Nanobody variants against a YopX protein domain-containing protein

A phenylalanine on a loop of the target, a YopX protein domain-containing protein, lay at the centre of the modelled site. Side chains from the starting nanobody's framework, CDR2 and CDR3 gathered around its ring, with polar and charged contacts on either side. All structures and binding effects described here were predicted by computation, and none was measured in a laboratory.

Target sequence: MKGDYVKLSEILIGYEKGMYKDGDVFLYQNDTSMQAMLQFGDLVWRDDQVAVSCKNISRDIWAYKERLKNPARYSS

Starting nanobody: QWQLVESGGGLVQAGGSLRLSCTASGFTFSSFNTGWYRQTAGNEREWVAFINSGGSTNYADSVKGRFTISRDNAKNTVYLQMNSLKPEDTAVYYCAARDPALPIFVIYWGQGTPVTVSS

Computed backbone of the complex, before any changes:
Amino acid sequence: MKGDYVKLSEILIGYEKGMYKDGDVFLYQNDTSMQAMLQFGDLVWRDDQVAVSCKNISRDIWAYKERLKNPARYSS
Amino acid sequence: QWQLVESGGGLVQAGGSLRLSCTASGFTFSSFNTGWYRQTAGNEREWVAFINSGGSTNYADSVKGRFTISRDNAKNTVYLQMNSLKPEDTAVYYCAARDPALPIFVIYWGQGTPVTVSS
Repeated sequence: MKGDYVKLSEILIGYEKGMYKDGDVFLYQNDTSMQAMLQFGDLVWRDDQVAVSCKNISRDIWAYKERLKNPARYSS
Repeated sequence: QWQLVESGGGLVQAGGSLRLSCTASGFTFSSFNTGWYRQTAGNEREWVAFINSGGSTNYADSVKGRFTISRDNAKNTVYLQMNSLKPEDTAVYYCAARDPALPIFVIYWGQGTPVTVSS
């Protein structure tokens, strides 16, 4: 089990550097019920399609989960 | 009324090149993130390429090294240079734009420009 967590800023910087791609899913605080996905350069909550904001998170820790092949179907 | 208009699609032989353009009217791209998606019949749209307002780029693995996205804010236009085209690149290509200042995830879409790559 990897204990490596990342911050929101590291996810977004990693995307700009090509480390992460559209369709990459992250777990907030390693909680499988709290998932967000990279879409079009933003990290977006999967359940309501709202961009993740530092104003709305108490601890800024994320764990990588998976890369979805067809991320566009999860954007409206 | 805003609009995104794609152009530059067409029929090309495998190994060839095309340059797609997308011009915004009714709003200004300069603060927007922009990109390209593509879609084949019966399938969902596939992400192709992304460029942020500062010029940083990202590509799907299937096109990296062959496609190049760029922007010209003075012309309110984003480009997709497609080289070494393959029949698998055949799709309708859509320009997309998003204002990253908005908290609600909203994407502006163009109408699409068809690209056919013959073998």

Numbering runs sequentially along each chain and follows no antibody scheme. Residues belong to the nanobody unless identified as the target's.

Round 1 changed tyrosine 59 to threonine in CDR2 and arginine 98 to glutamate in CDR3, and computed binding went down relative to the start. Tyr59 had used its backbone to hydrogen-bond to target Lys21, while Arg98 had rested against target Phe40 and formed a salt bridge with target Asp42. The variant had no reliable pose, but an acid facing that aspartate would plausibly be repelled.

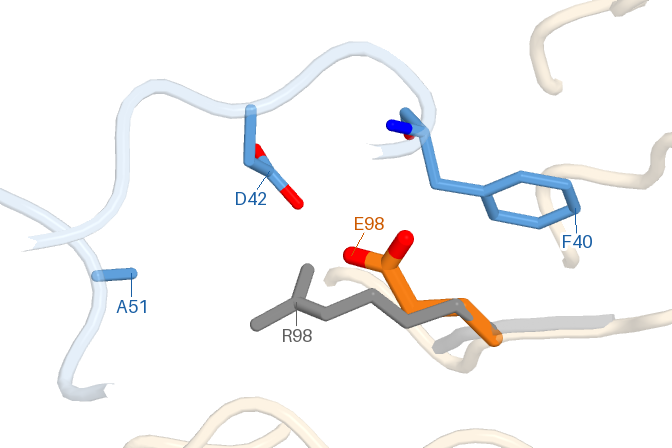
Arginine 98 to glutamate, overlaid on the earlier pose, with the old side chain gray, the new one orange and target Phe40, Asp42 and Ala51 blue. In every panel, a dashed line is a polar contact in that particular model; the text follows the consensus of the predictions, so the two can differ.

Round 2 changed serine 31 to threonine in CDR1 and phenylalanine 105 to leucine in CDR3. Computed binding went up, making this the best design so far. Neither residue at 31 made lasting contact. Leu105 kept the packing against target Gln39 and Gln49 and the backbone hydrogen bond to the latter, but lost the ring's contacts with target Phe40, Val44 and Ser75. Elsewhere, Asp61 gained a salt bridge to target Lys21, and Ser56 came away from target Glu16. The new bridge may have helped, though neither edit could be credited alone.

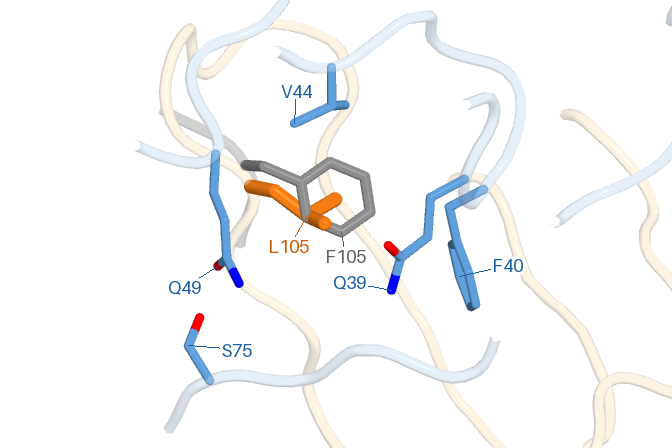
Phenylalanine 105 to leucine, beside target Gln39, Phe40, Val44 and Gln49.

In round 3, the CDR3 edits isoleucine 104 to glutamate and leucine 105 to phenylalanine left computed binding about level, and they were not kept. Position 104 only grazed the target with either side chain. Phe105 reached target Phe40 and Val44 again but did not pack against target Gln49, suggesting a trade of contacts with little net effect.

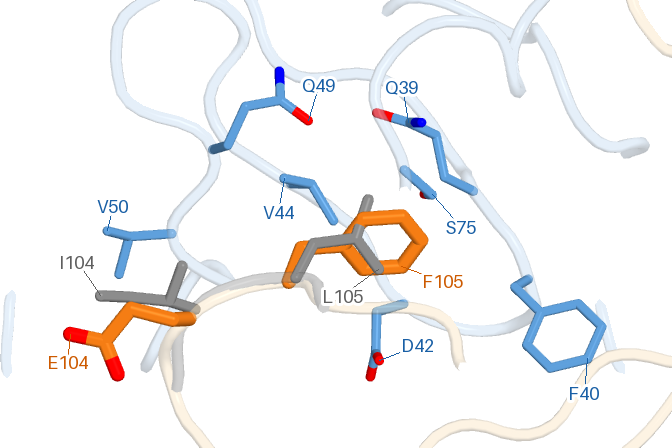
Leucine 105 to phenylalanine and isoleucine 104 to glutamate, near target Gln39, Phe40, Val44 and Gln49.

Round 4 changed phenylalanine 50 to tyrosine and tyrosine 59 to phenylalanine, both in CDR2, and computed binding went down. Tyr50 still lay against target Tyr15, Phe40 and Gly41, and Phe59 kept the backbone bond to target Lys21. These unchanged contacts did not explain the loss.

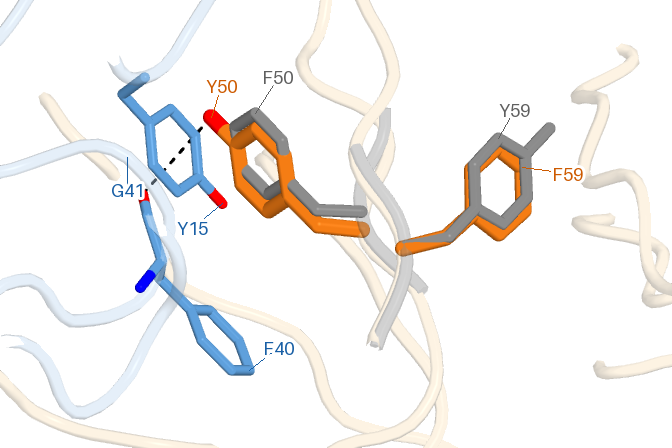
Phenylalanine 50 to tyrosine and tyrosine 59 to phenylalanine, with target Tyr15, Phe40 and Gly41.

With asparagine 33 to isoleucine in CDR1 and isoleucine 104 to threonine, round 5 sent computed binding far down. Asn33 had leaned on target Phe40 and hydrogen-bonded to its backbone. An isoleucine side chain cannot make that bond, which may have mattered, but the variant could not be placed with confidence.

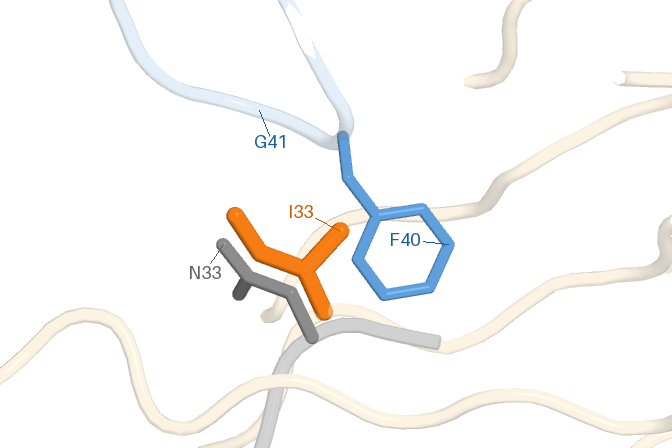
Asparagine 33 to isoleucine, beside target Phe40 and Gly41.

Round 6 combined asparagine 58 to arginine in CDR2 with leucine 105 to serine. Computed binding went down sharply, and no dependable pose emerged. Asn58 had hydrogen-bonded to target Lys21 and to the backbones of target Tyr15 and Tyr20. A long, charged arginine probably could not reproduce that arrangement, and serine offered little to replace the leucine's packing.

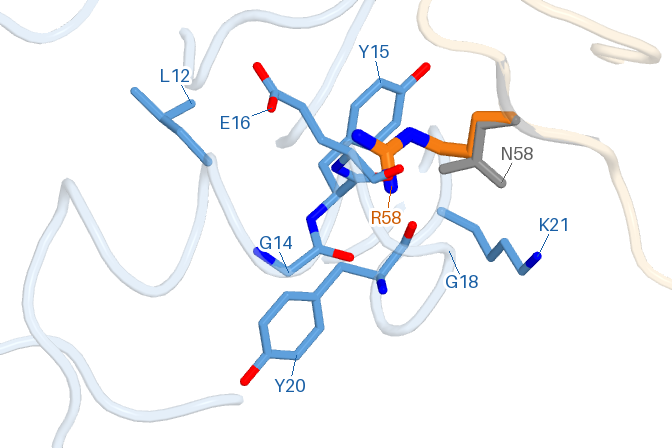
Asparagine 58 to arginine, overlaid on the earlier pose near target Tyr15, Glu16, Tyr20 and Lys21.

Round 7 paired phenylalanine 50 to tyrosine with valine 106 to leucine in CDR3, and computed binding went down a long way. Tyr50 kept the same neighbours, while Leu106 touched target Ser76 where valine had made no stable contact. Both variants with Tyr50 had lost ground, so its hydroxyl may have been costly to bury among the target's rings, although that edit was never tested alone.

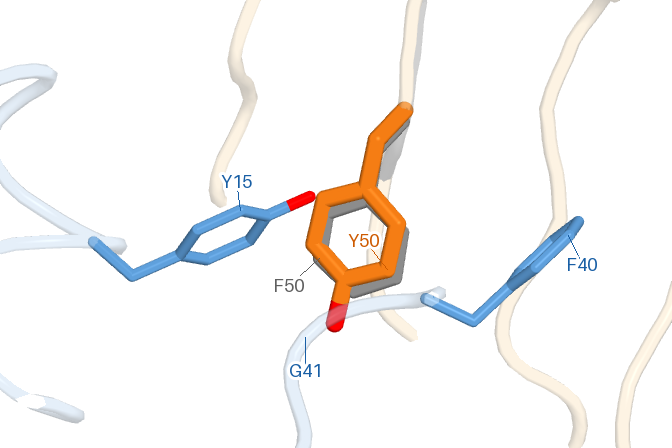
Phenylalanine 50 to tyrosine, against target Tyr15, Phe40 and Gly41.

Round 8 changed asparagine 33 to isoleucine, asparagine 52 to lysine and proline 103 to arginine, one in each CDR. Computed binding went down steeply. Lys52 formed a salt bridge with target Glu16, and Arg103 added a hydrogen bond to the backbone of target Ala51. However, Ile33 packed against target Phe40 and Gly41 without the old backbone bond, and Asp61 lost its bridge to target Lys21. Those losses, or the removal of a loop-stiffening proline, may have outweighed the new contacts.

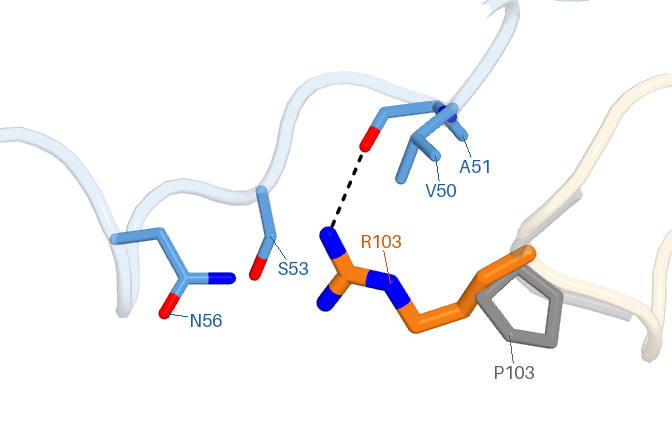
Proline 103 to arginine, near target Val50, Ala51, Ser53 and Asn56.

In round 9, threonine 31 to serine, asparagine 33 to isoleucine and leucine 105 to isoleucine drove computed binding far down, leaving no trustworthy pose. Every variant with Ile33 had now fared badly, consistent with a need for the bond to target Phe40. Isoleucine also branches closer to the backbone than leucine and may have fitted poorly at 105.

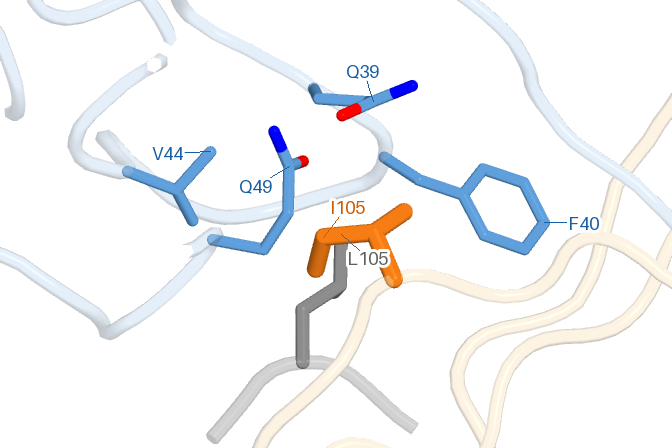
Leucine 105 to isoleucine, beside target Gln39, Phe40, Val44 and Gln49.

Round 10 changed asparagine 33 to tyrosine and isoleucine 104 to histidine, and computed binding went down. Tyr33 lay against target Phe40 and Gly41, His104 met target Val50, and Arg98 gained a hydrogen bond to the backbone of target Phe40. The bond from Asn33 to that backbone was gone, and the additions apparently did not compensate.

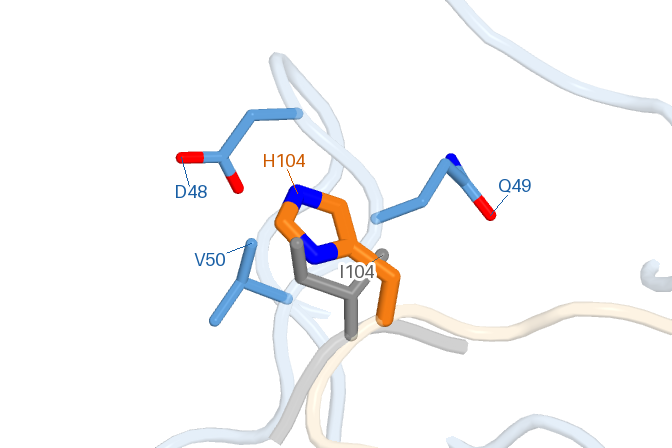
Isoleucine 104 to histidine, near target Asp48, Gln49 and Val50.

Round 11 brought together threonine 34 to methionine in CDR1, isoleucine 104 to glutamate and leucine 105 to phenylalanine. Computed binding went up, and this became the best design so far. Phe105 packed against target Gln39, Phe40 and Val44, while target Glu16 gained a hydrogen bond from Asn52 and contact with Ser56. Only Met34 distinguished this variant from that of round 3, so it appeared to make the difference in this combination. Like the threonine, it only brushed target Phe40, which suggested an indirect effect, perhaps on how the loops sat.

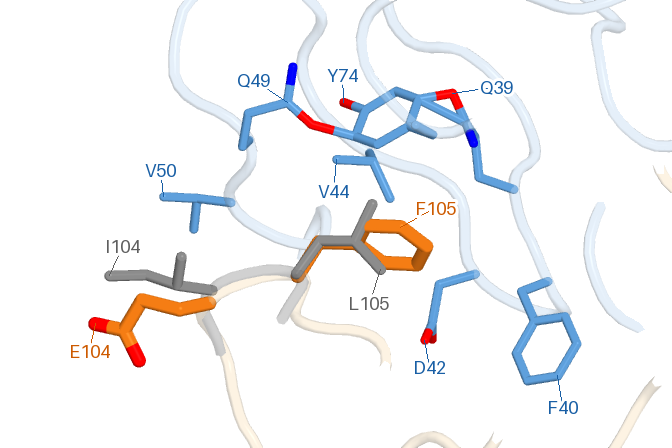
Leucine 105 to phenylalanine and isoleucine 104 to glutamate, with target Gln39, Phe40, Val44 and Gln49.

Round 12 changed asparagine 52 to lysine and phenylalanine 105 to proline in that design, and computed binding went down heavily. The pose was uncertain. Proline lacks both an aromatic ring and a backbone NH, so it could have disrupted the packing and the backbone pairing with target Gln49. Lys52 again accompanied a large loss, despite the opposite charge on target Glu16.

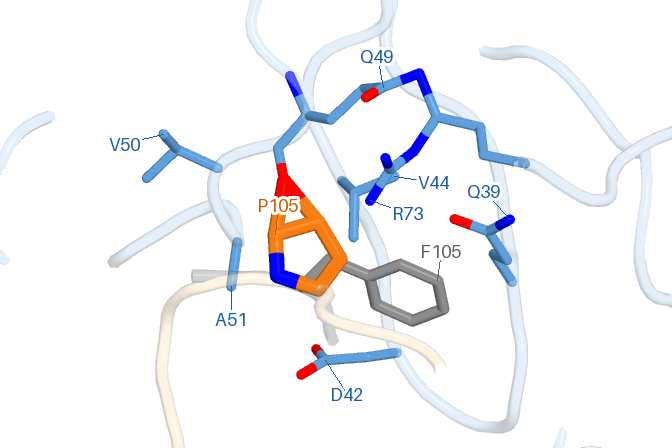
Phenylalanine 105 to proline, near target Gln39, Val44 and Gln49.

The edits in round 13 were glycine 35 to phenylalanine in CDR1, and alanine 96 to glycine and arginine 98 to lysine in CDR3. Computed binding went far down, with no reliable placement. All three original residues had bordered target Phe40, Gly35 only lightly. A ring at 35 may have crowded it, glycine removed a packing methyl group, and lysine kept arginine's charge without its flat guanidinium group.

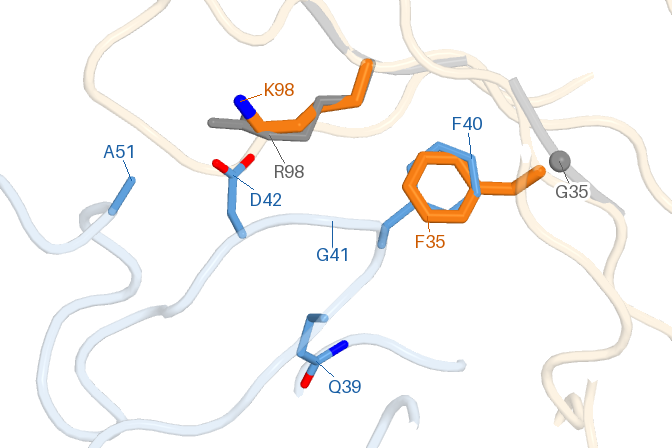
Arginine 98 to lysine and glycine 35 to phenylalanine, overlaid on the earlier pose by target Phe40, Gly41 and Asp42.

In round 14, asparagine 33 to phenylalanine and arginine 98 to tyrosine took computed binding down sharply. Asn33 made only slight contact with target Phe40 in the best design so far, but Arg98 still bridged to target Asp42. Loss of that charge pair or crowding by the new rings could have been responsible, though no firm pose was available to show it.

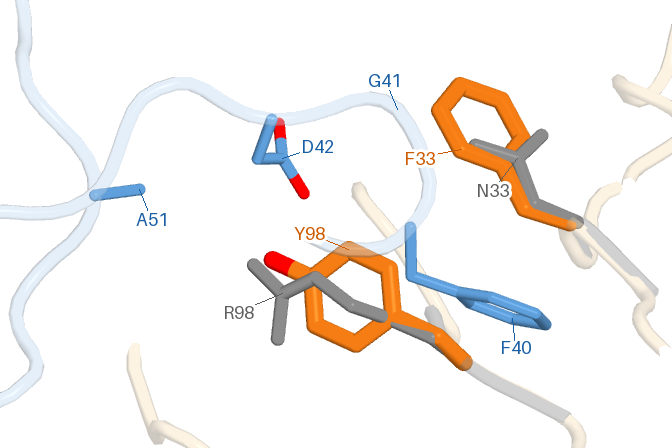
Arginine 98 to tyrosine and asparagine 33 to phenylalanine, overlaid on the earlier pose by target Phe40, Gly41 and Asp42.

Round 15 changed phenylalanine 50 to isoleucine and alanine 96 to valine. Computed binding went down by a wide margin, and the complex could not be modelled confidently. Both positions had packed against target Phe40 and both stayed hydrophobic, so size and shape probably mattered there as well.

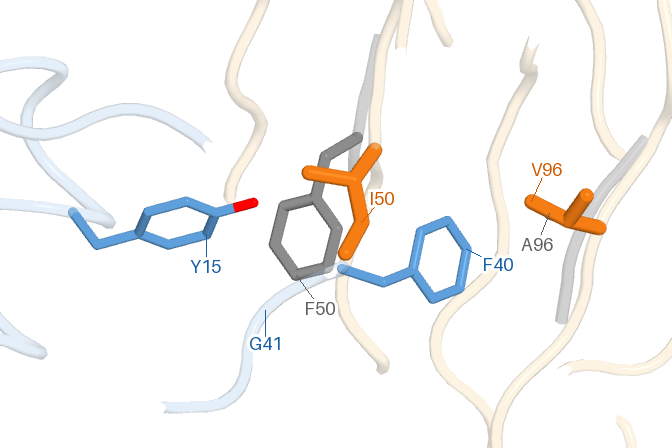
Phenylalanine 50 to isoleucine and alanine 96 to valine, with target Tyr15, Phe40 and Gly41.

Round 16 combined asparagine 33 to aspartate, glutamate 104 to isoleucine and phenylalanine 105 to leucine, and computed binding went down steeply, without a credible pose. Ile104 and Leu105 had been tolerated in round 2, although without Met34. Suspicion therefore fell on Asp33, whose charged side chain cannot donate a hydrogen bond and may have been poorly suited to the surroundings of target Phe40 and Asp42.

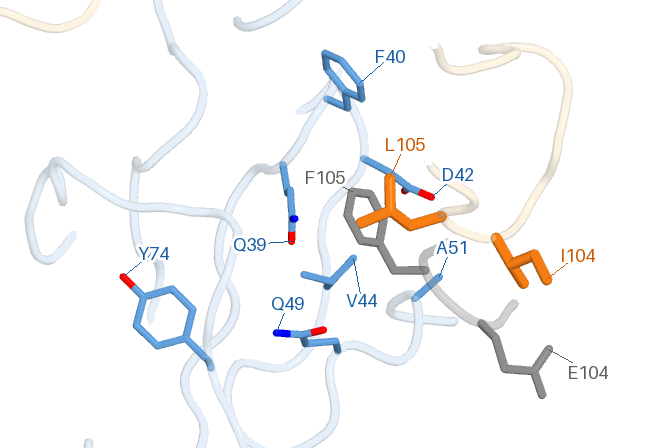
Phenylalanine 105 to leucine and glutamate 104 to isoleucine, near target Gln39, Phe40, Val44 and Gln49.

Round 17 changed arginine 98 to histidine, proline 100 to asparagine and phenylalanine 105 to tyrosine, all in CDR3. Computed binding went far down, and the pose was unresolved. Histidine, shorter and mostly neutral, was unlikely to keep the bridge to target Asp42. Pro100 had hardly contacted the target but may have shaped the loop, and Tyr105 added a hydroxyl at a packing position.

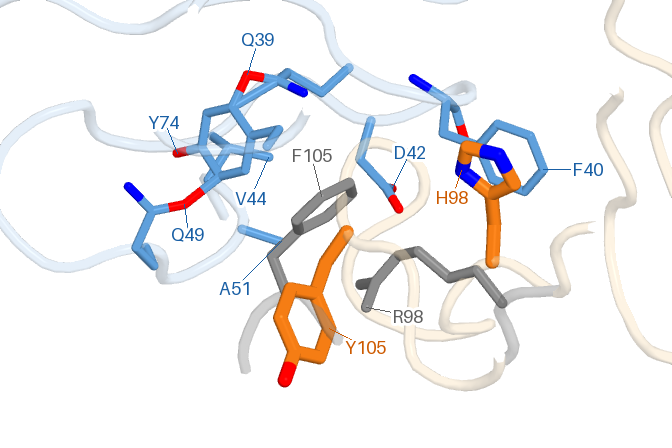
Phenylalanine 105 to tyrosine and arginine 98 to histidine, overlaid on the earlier pose by target Gln39, Phe40, Asp42 and Val44.

The best design overall came from round 11. It differed from the start by serine 31 to threonine, threonine 34 to methionine and isoleucine 104 to glutamate. Its computed binding was far above that of the start, and its interface was predicted with moderate confidence.

Final nanobody: QWQLVESGGGLVQAGGSLRLSCTASGFTFSTFNMGWYRQTAGNEREWVAFINSGGSTNYADSVKGRFTISRDNAKNTVYLQMNSLKPEDTAVYYCAARDPALPEFVIYWGQGTPVTVSS

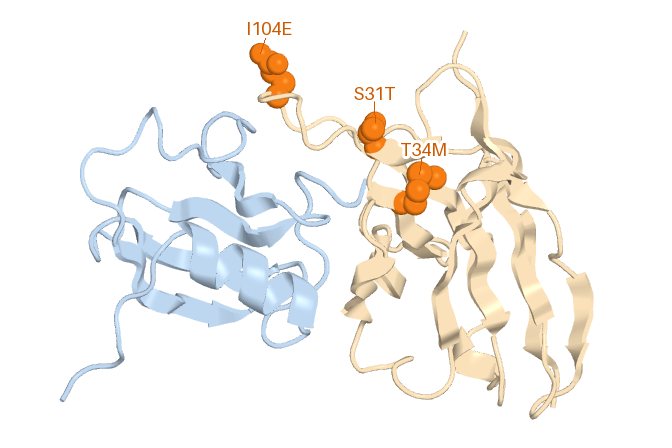
The final complex, with the target pale blue, the nanobody pale orange and the side chains that differ from the start as orange spheres.

The predictions favored a binder that fitted closely around target Phe40, with aromatic Tyr37 and Phe50, small Gly35 and Ala96, hydrophobic Ile107, and an Arg98 that also paired with target Asp42. Position 105 suited phenylalanine or leucine, and its backbone and that of Pro103 bonded to target Gln49 and Ala51, respectively. On the polar side, compact amides served at Asn58, facing the backbone of target Tyr15 and Tyr20, and at Asn52, facing target Glu16, while acidic Asp61 met target Lys21 and Arg67. Methionine was favored at 34 in this setting, although neither it nor the other retained edits made much direct contact.

The predictions disfavored variants that replaced Asn33, Phe50 or Arg98, put long basic side chains at 52 or 58, added bulk at 35, resized Ala96, or placed serine, proline, isoleucine or tyrosine at 105. Each of those edits came with others, so the warnings were firmest where losses recurred, at 33, 50 and 98 around target Phe40.